The target is a segment of EnvC, a murein hydrolase activator from Enterobacter sp. CGMCC 5087. Its site is a largely helical surface where leucines and an isoleucine lie among charged and polar side chains.

Target sequence: MQQAGDATAAGIREGVSVAQQRQQEKLDLQLRISSLRSEMGAQADMTRRQAIARQIQQLEARRSRL

Starting nanobody (VHH): QVQLVESGGGLAKPGGSLRLSCVATGTRIFMTPVGWYRQAPGKDRELVAEIKGLFFTNYADSVKGRFTISRDDAKNAVYLQMSDLKSEDTAVYYCNIKLEGYRNGVLVRGDYWGQGTRVTVSS

Numbering is sequential along each chain and follows no antibody scheme. Nothing here is measured: every structure and outcome is a computed prediction.

At the start, the binder's CDR1 loop meets target Arg32, Leu36 and Gln55. CDR2 hydrogen-bonds through the backbone to target Glu39 and packs around Ile52, while CDR3 lies by target Gln24, Leu27 and Asp28. All swaps are in the binder, and each mutant is compared with the parent, the best design so far.

## Mutant 1

Problem: Does the Leu54Asp/Tyr102Phe mutant lose affinity for the target?

Solution: Yes, predicted affinity falls. In the parent, CDR2's Leu54 rests against target Leu36 and Ile52, and CDR3's Tyr102 against target Leu27. The mutant cannot be placed reliably. A carboxylate probably suits neither that hydrophobic patch nor nearby target Glu39, though losing the tyrosine hydroxyl may also matter.

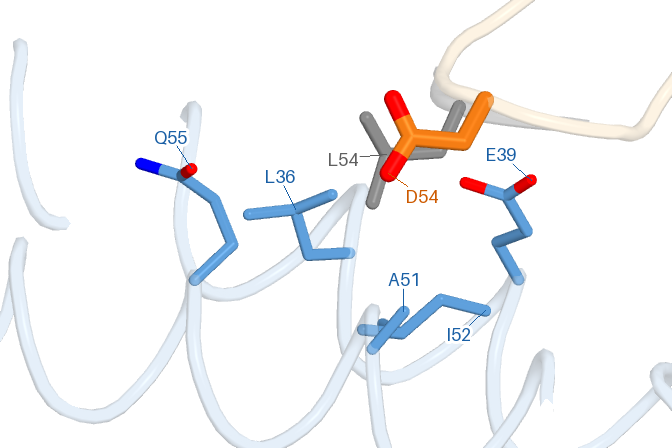
Leu54Asp on the parent's pose near target Leu36, Glu39 and Ile52, with the old side chain gray, the new one orange and target residues blue. These views use one predicted model apiece and draw its polar contacts as dashes; the text counts only contacts that most of the models share.

## Mutant 2

Problem: Could you say whether Phe30Lys/Arg109His is favourable for binding?

Solution: No, it is predicted to be unfavourable, and no dependable pose emerges. CDR1's Phe30 lies against target Gln55 in the parent, while CDR3's Arg109 has no lasting contact. Trading the ring for a flexible, charged chain is therefore the likelier cause.

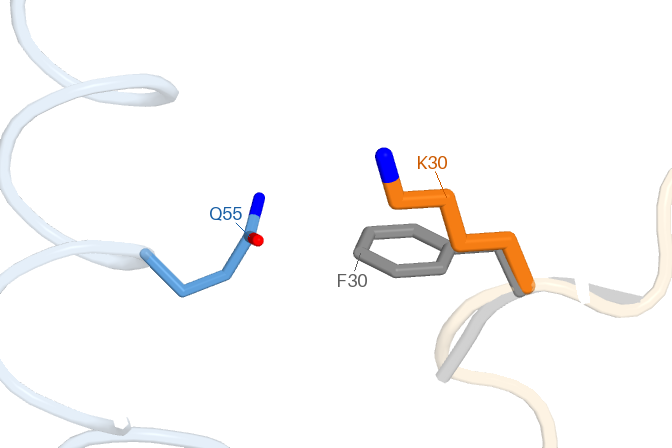
Phe30Lys on the parent's pose, beside target Gln55.

## Mutant 3

Problem: What does Phe55Leu/Arg103Lys do to the strength of the complex?

Solution: It weakens the modelled complex and leaves the pose uncertain. The parent's Phe55, in CDR2, covers target Arg48, Ala51 and Ile52, and its Arg103, in CDR3, forms a salt bridge with target Asp28. The swaps preserve hydrophobicity and charge, suggesting that shape matters at one or both positions.

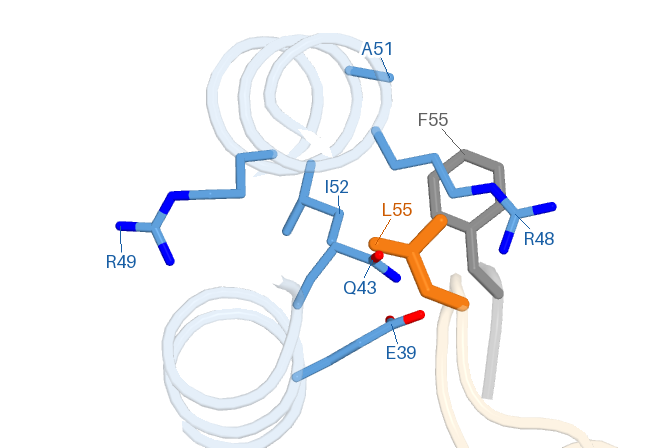
Phe55Leu on the parent's pose, near target Arg48, Ala51 and Ile52.

## Mutant 4

Problem: Where does Met31Leu/Tyr102Trp stand relative to the parent?

Solution: Ahead in predicted binding, so it becomes the parent. Binder Leu31, in CDR1, keeps methionine's contact with target Leu36 and adds Gln55. Binder Trp102 retains target Leu27 and the backbone hydrogen bond to Asp28, and also reaches target Leu31. The pose shifts, costing binder Asn104 its bond to target Gln24. Broader packing plausibly outweighs that loss, but neither swap can take sole credit.

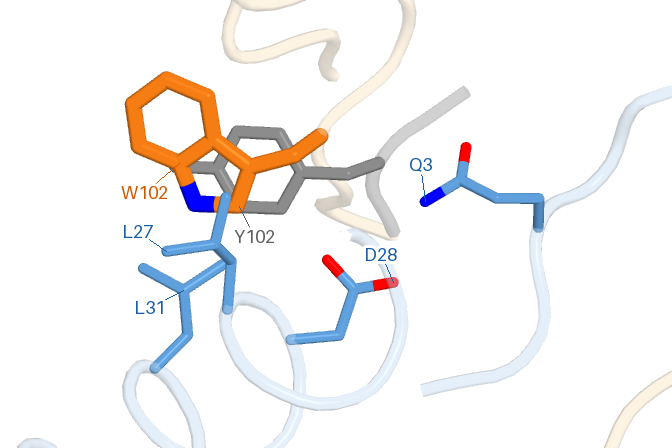
Tyr102Trp with target Leu27, Asp28 and Leu31.

## Mutant 5

Problem: Is Glu100Lys/Tyr112Met tolerated without loss of affinity?

Solution: Yes, computed affinity is about the same, and the parent stays. In CDR3, position 100 only grazes target Leu31 with either charge, and position 112 holds no stable contact before or after.

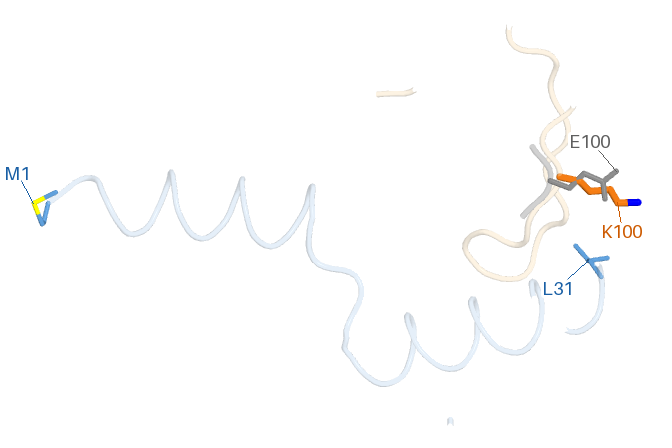
Glu100Lys with target Met1 and Leu31.

## Mutant 6

Problem: Does Leu31Tyr/Gly101Asn cost affinity?

Solution: Yes, affinity is predicted to drop. Binder Tyr31 adds packing against target Arg32 and Leu59 and a hydrogen bond to Gln55. In CDR3, Asn101 meets target Asp28 and bonds to Arg32, where glycine hardly engages. However, the pose moves and binder Leu54 leaves target Leu36, so the extra bulk may disturb the overall fit.

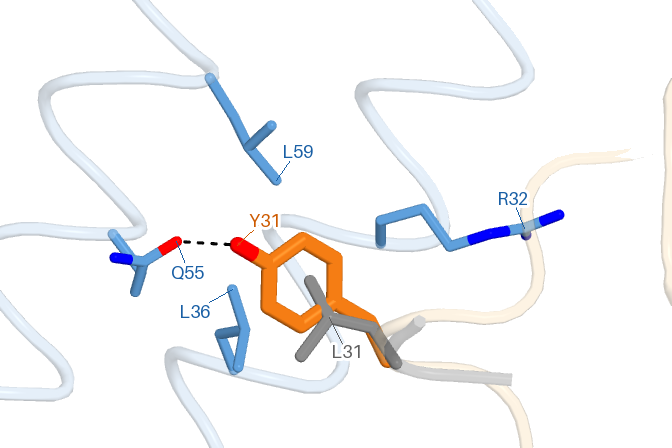
Leu31Tyr with target Arg32, Leu36, Gln55 and Leu59.

## Mutant 7

Problem: Is Leu54Ala/Phe55Trp a favourable change?

Solution: No, the prediction is strongly unfavourable, with no trustworthy pose. The parent's Leu54 fits against target Leu36, Ile52 and Gln55, and its Phe55 covers the adjoining patch. Alanine may leave a gap, tryptophan may crowd its neighbours, or both.

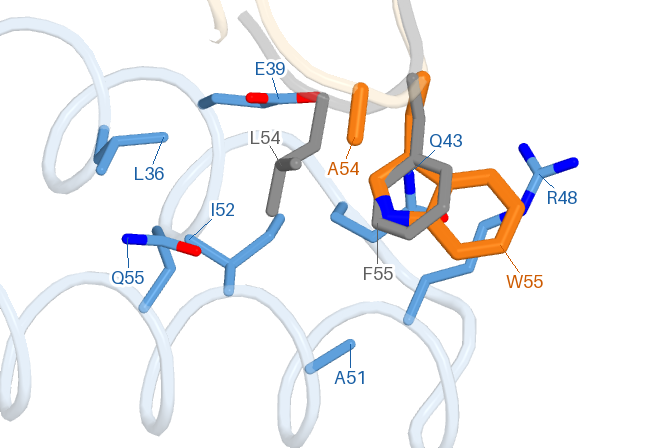
Leu54Ala/Phe55Trp on the parent's pose, near target Leu36, Arg48 and Ile52.

## Mutant 8

Problem: How does Phe55Asp/Arg103Asn affect the strength of the complex?

Solution: It greatly weakens predicted binding, and the binder finds no clear placement. Arg103 only brushes target Gln24 in this parent, so suspicion falls on position 55. Aspartate there removes the ring from target Ala51 and Ile52 and would bring negative charge near Glu39.

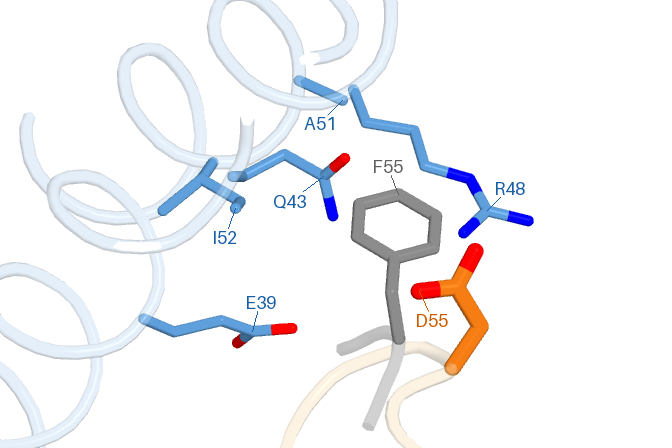
Phe55Asp on the parent's pose, near target Glu39, Arg48 and Ile52.

## Mutant 9

Problem: Would you tell me how Lys52Asn/Phe55Met compares with the parent?

Solution: It is far behind in predicted binding, and its pose is unresolved. The parent's Lys52, in CDR2, only skims target Glu39. Methionine at 55 is hydrophobic, but probably cannot reproduce a flat ring's fit against target Arg48, Ala51 and Ile52.

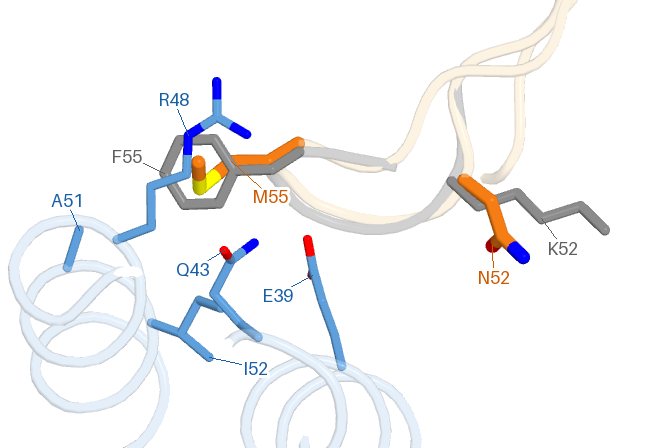
Lys52Asn/Phe55Met on the parent's pose, near target Glu39, Arg48 and Ile52.

## Mutant 10

Problem: Can the binder take Phe56Lys/Asp111Glu without losing affinity?

Solution: Yes, and predicted affinity even improves, so both swaps carry forward. CDR2's Lys56 keeps phenylalanine's packing and backbone hydrogen bond with target Glu39, while CDR3's position 111 still lacks a regular contact. The unchanged contacts do not explain the gain, although a positive charge beside that glutamate could help.

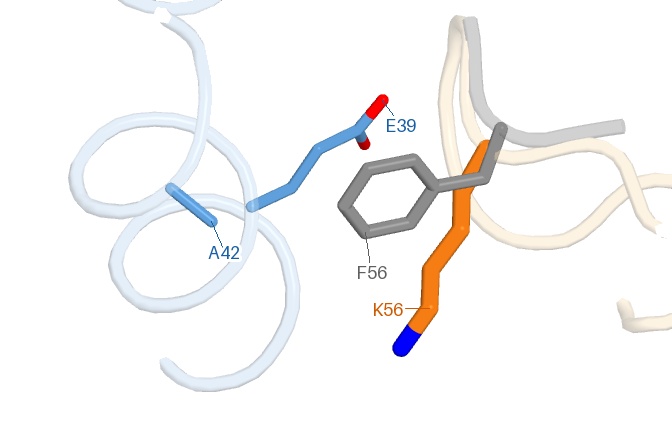
Phe56Lys with target Glu39 and Ala42.

## Mutant 11

Problem: Does the Phe30Thr/Trp102Gln mutant lose affinity?

Solution: Yes, the predicted loss is large, and no reliable pose remains. The parent sets Phe30 against target Gln55 and Trp102 against target Leu27 and Leu31. Smaller polar side chains probably cannot replace that aromatic packing, though the two effects cannot be separated.

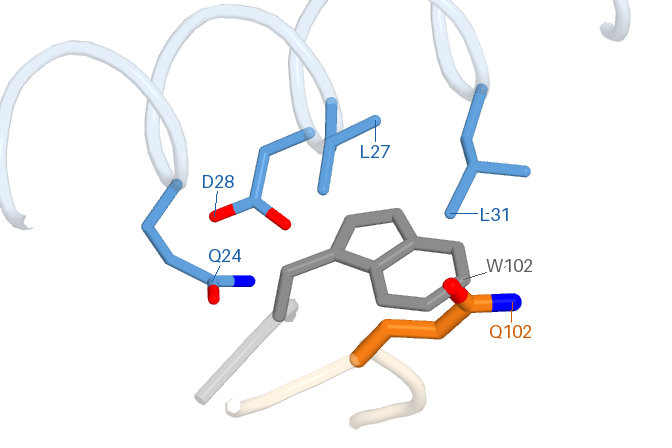
Trp102Gln with target Leu27, Asp28 and Leu31.

## Mutant 12

Problem: Could you say whether Gly53Phe/Leu54Val favours binding?

Solution: No, it is computed to be highly unfavourable, and its placement is uncertain. The parent's Gly53, in CDR2, just reaches target Glu39, where a ring may not fit. Valine, shorter and branched nearer the backbone, may also miss leucine's contacts with target Leu36, Ile52 and Gln55.

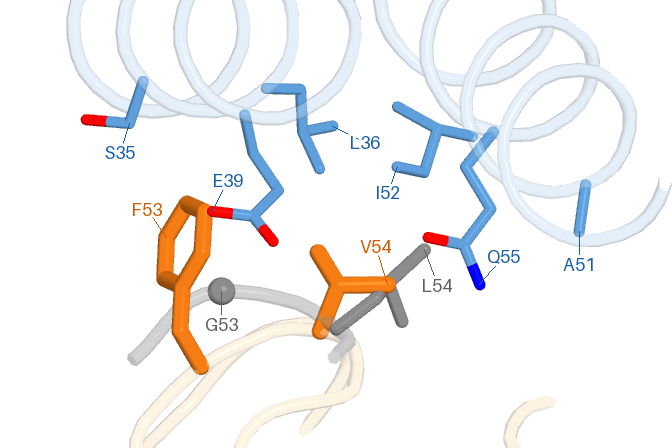
Gly53Phe/Leu54Val with target Leu36, Glu39 and Ile52.

## Mutant 13

Problem: What does Leu54Val/Trp102Asn do to the complex?

Solution: It sharply weakens the modelled complex, leaving no convincing pose. The swaps shrink the side chains covering two hydrophobic patches, target Leu36 with Ile52 and target Leu27 with Leu31. Lost packing is a likely cause, but valine's own share remains unknown.

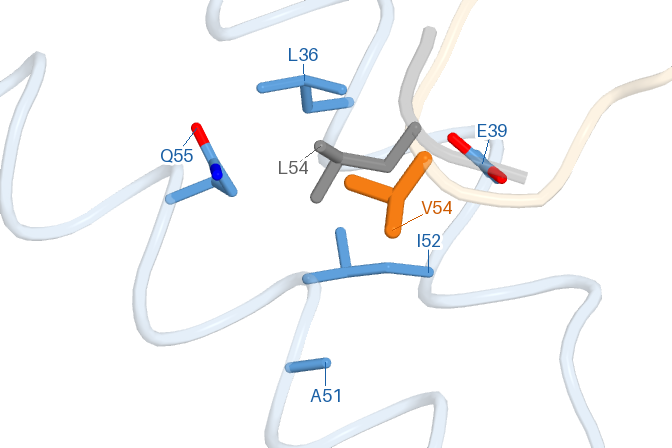
Leu54Val with target Leu36, Ile52 and Gln55.

## Mutant 14

Problem: Where does Arg28Gln/Trp102Tyr stand against the parent?

Solution: Far behind in expected binding. Binder position 28, in CDR1, has no persistent contact either way. Tyr102 keeps target Leu27 and the backbone bond to target Asp28, but loses target Leu31 as the pose shifts. This suggests that tryptophan's larger ring matters, without excluding an effect of Arg28Gln.

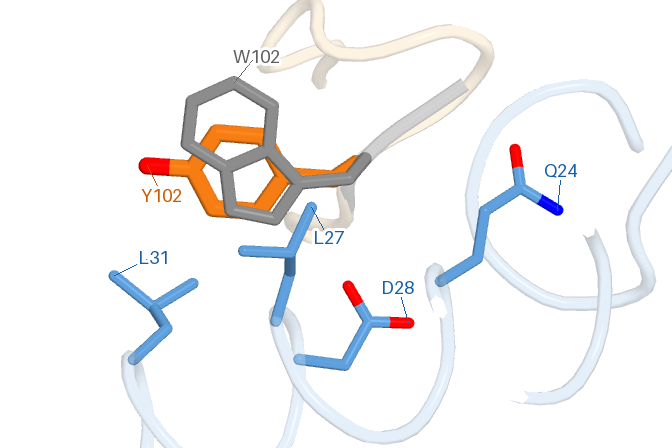
Trp102Tyr with target Leu27, Asp28 and Leu31.

## Mutant 15

Problem: Is Val34Ile/Asn58Asp tolerated without loss of affinity?

Solution: Yes, and computed affinity rises, making this the parent. Neither position 34 in CDR1 nor 58 in CDR2 holds a target contact before or after. The pose adjusts, with binder Leu54 gaining target Ala51 and leaving Leu36 and Gln55. An indirect effect on the loops is possible, but the contacts give no clear explanation.

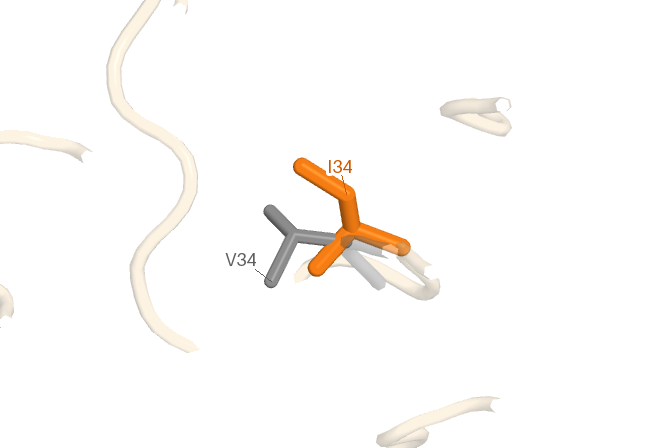
Val34Ile, with no target residue close enough to draw.

## Mutant 16

Problem: Does Glu100Lys/Gly110Tyr lower affinity?

Solution: No, predicted affinity is roughly preserved, and the parent is kept. CDR3's Tyr110 gains packing against target Gln3, while position 100 loses its faint contact with target Leu31. In the shifted pose, binder Trp102 loses target Leu31 and its backbone bond to Asp28, and binder Arg103 loses its salt bridge to that aspartate. The new packing may compensate.

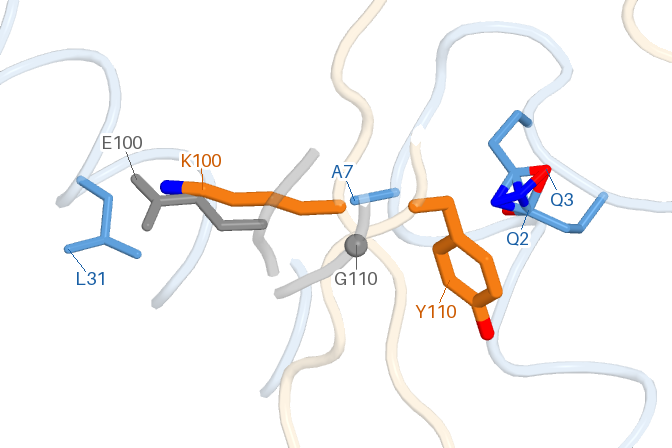
Glu100Lys/Gly110Tyr with target Gln3, Ala7 and Leu31.

## Mutant 17

Problem: Is Gly110Tyr/Tyr112Met favourable for binding?

Solution: No, it is modelled as unfavourable. Neither position engages the target consistently, before or after, yet the pose moves. Binder Trp102 and Arg103 suffer the same losses as in mutant 16, although Trp102 finds another hydrogen bond to target Asp28. Here Tyr110 supplies no packing that might offset them.

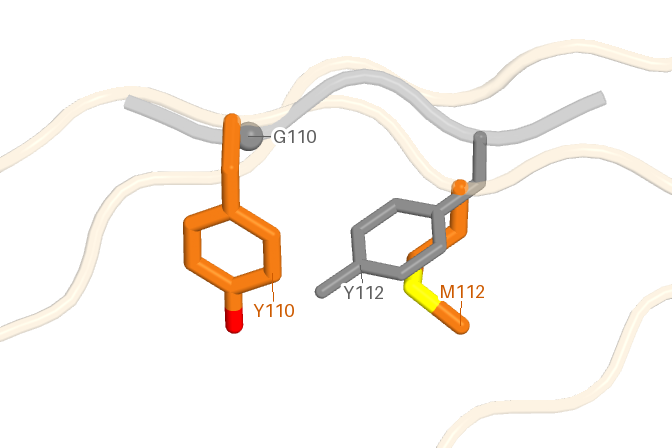
Gly110Tyr/Tyr112Met, with no target residue close enough to draw.

## Mutant 18

Problem: What does Leu99Ser/Gly101Leu do to binding strength?

Solution: It weakens predicted binding. Binder Leu101 presses against target Asp28, which glycine only grazes, and binder Trp102 joins it as the pose shifts. Position 99 has no stable target contact with either residue. A hydrophobic group may suit the carboxylate poorly, or serine may give CDR3 less internal support.

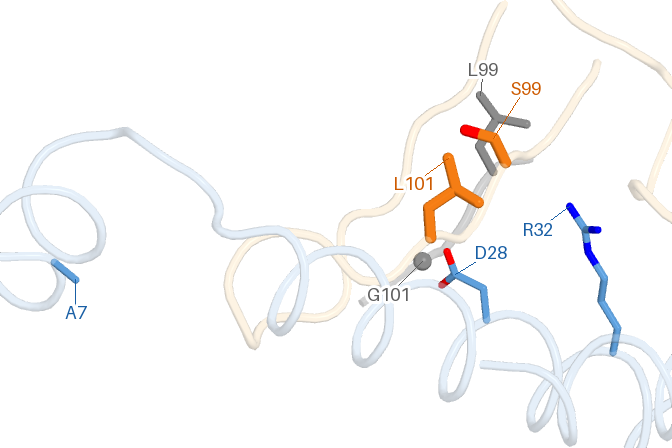
Leu99Ser/Gly101Leu with target Ala7, Asp28 and Arg32.

## Mutant 19

Problem: Would you tell me where Leu31Gln/Arg103Asn stands relative to the parent?

Solution: Far behind in predicted binding, with no dependable pose. In the parent, binder Leu31 lies against target Leu36 and binder Arg103 pairs with target Asp28. Glutamine is a poorer hydrophobic partner and asparagine cannot form a salt bridge, so either may contribute.

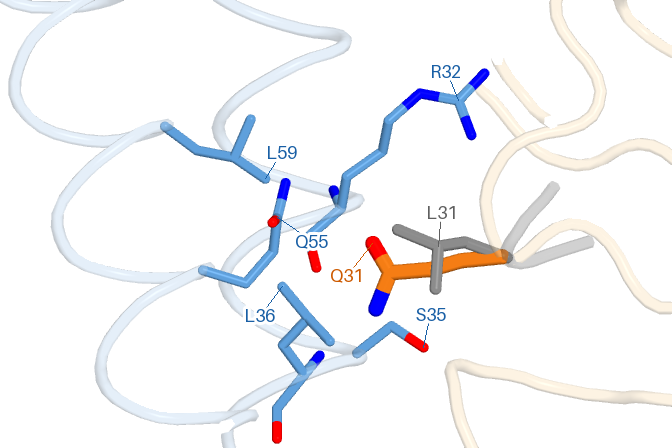
Leu31Gln with target Arg32, Leu36 and Gln55.

## What the target wants

The best design is mutant 15, which carries Met31Leu/Val34Ile/Phe56Lys/Asn58Asp/Tyr102Trp/Asp111Glu. It is predicted to bind far better than the start, with moderate confidence in its modelled interface.

Final sequence: QVQLVESGGGLAKPGGSLRLSCVATGTRIFLTPIGWYRQAPGKDRELVAEIKGLFKTDYADSVKGRFTISRDDAKNAVYLQMSDLKSEDTAVYYCNIKLEGWRNGVLVRGEYWGQGTRVTVSS

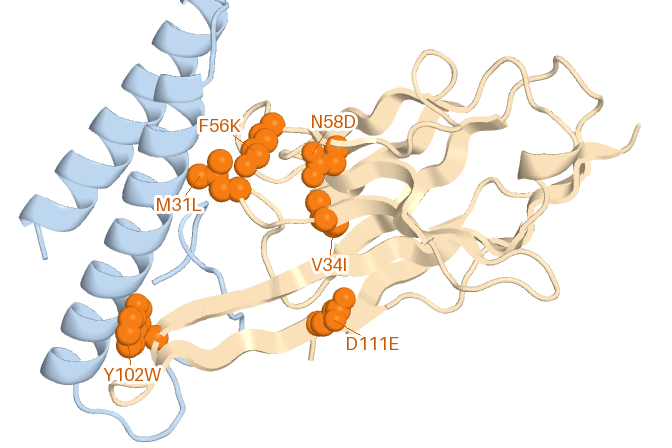
The whole final complex, with the target pale blue, the binder pale orange and side chains that differ from the start as orange spheres.

The predictions favour closely fitted hydrophobic side chains, with positive charges beside the target's acidic residues. Because swaps come in pairs, preferences at single positions are inferences.

In CDR2, they favour Leu54 and Phe55 over target Ala51 and Ile52, followed by Lys56, all making backbone hydrogen bonds to target Glu39. In CDR3, they favour the broad ring of Trp102 across target Leu27 and Leu31, and Arg103 beside target Asp28. Binder Asn104 and Leu107 add contacts with target Gln24 and Leu31, respectively. In CDR1, they favour aromatic Phe30 against target Gln55 and medium-sized, nonpolar Leu31 against target Leu36. Binder Ile34 and Asp58 are worth keeping together despite lacking direct contacts.

The predictions argue against replacing binder Leu54 or Phe55, even with similar residues, as well as shrinking Trp102, enlarging Gly53 or Gly101, or making positions 30 and 31 polar. Added contacts alone are a poor guide, since they can accompany a shifted pose and weaker predicted binding.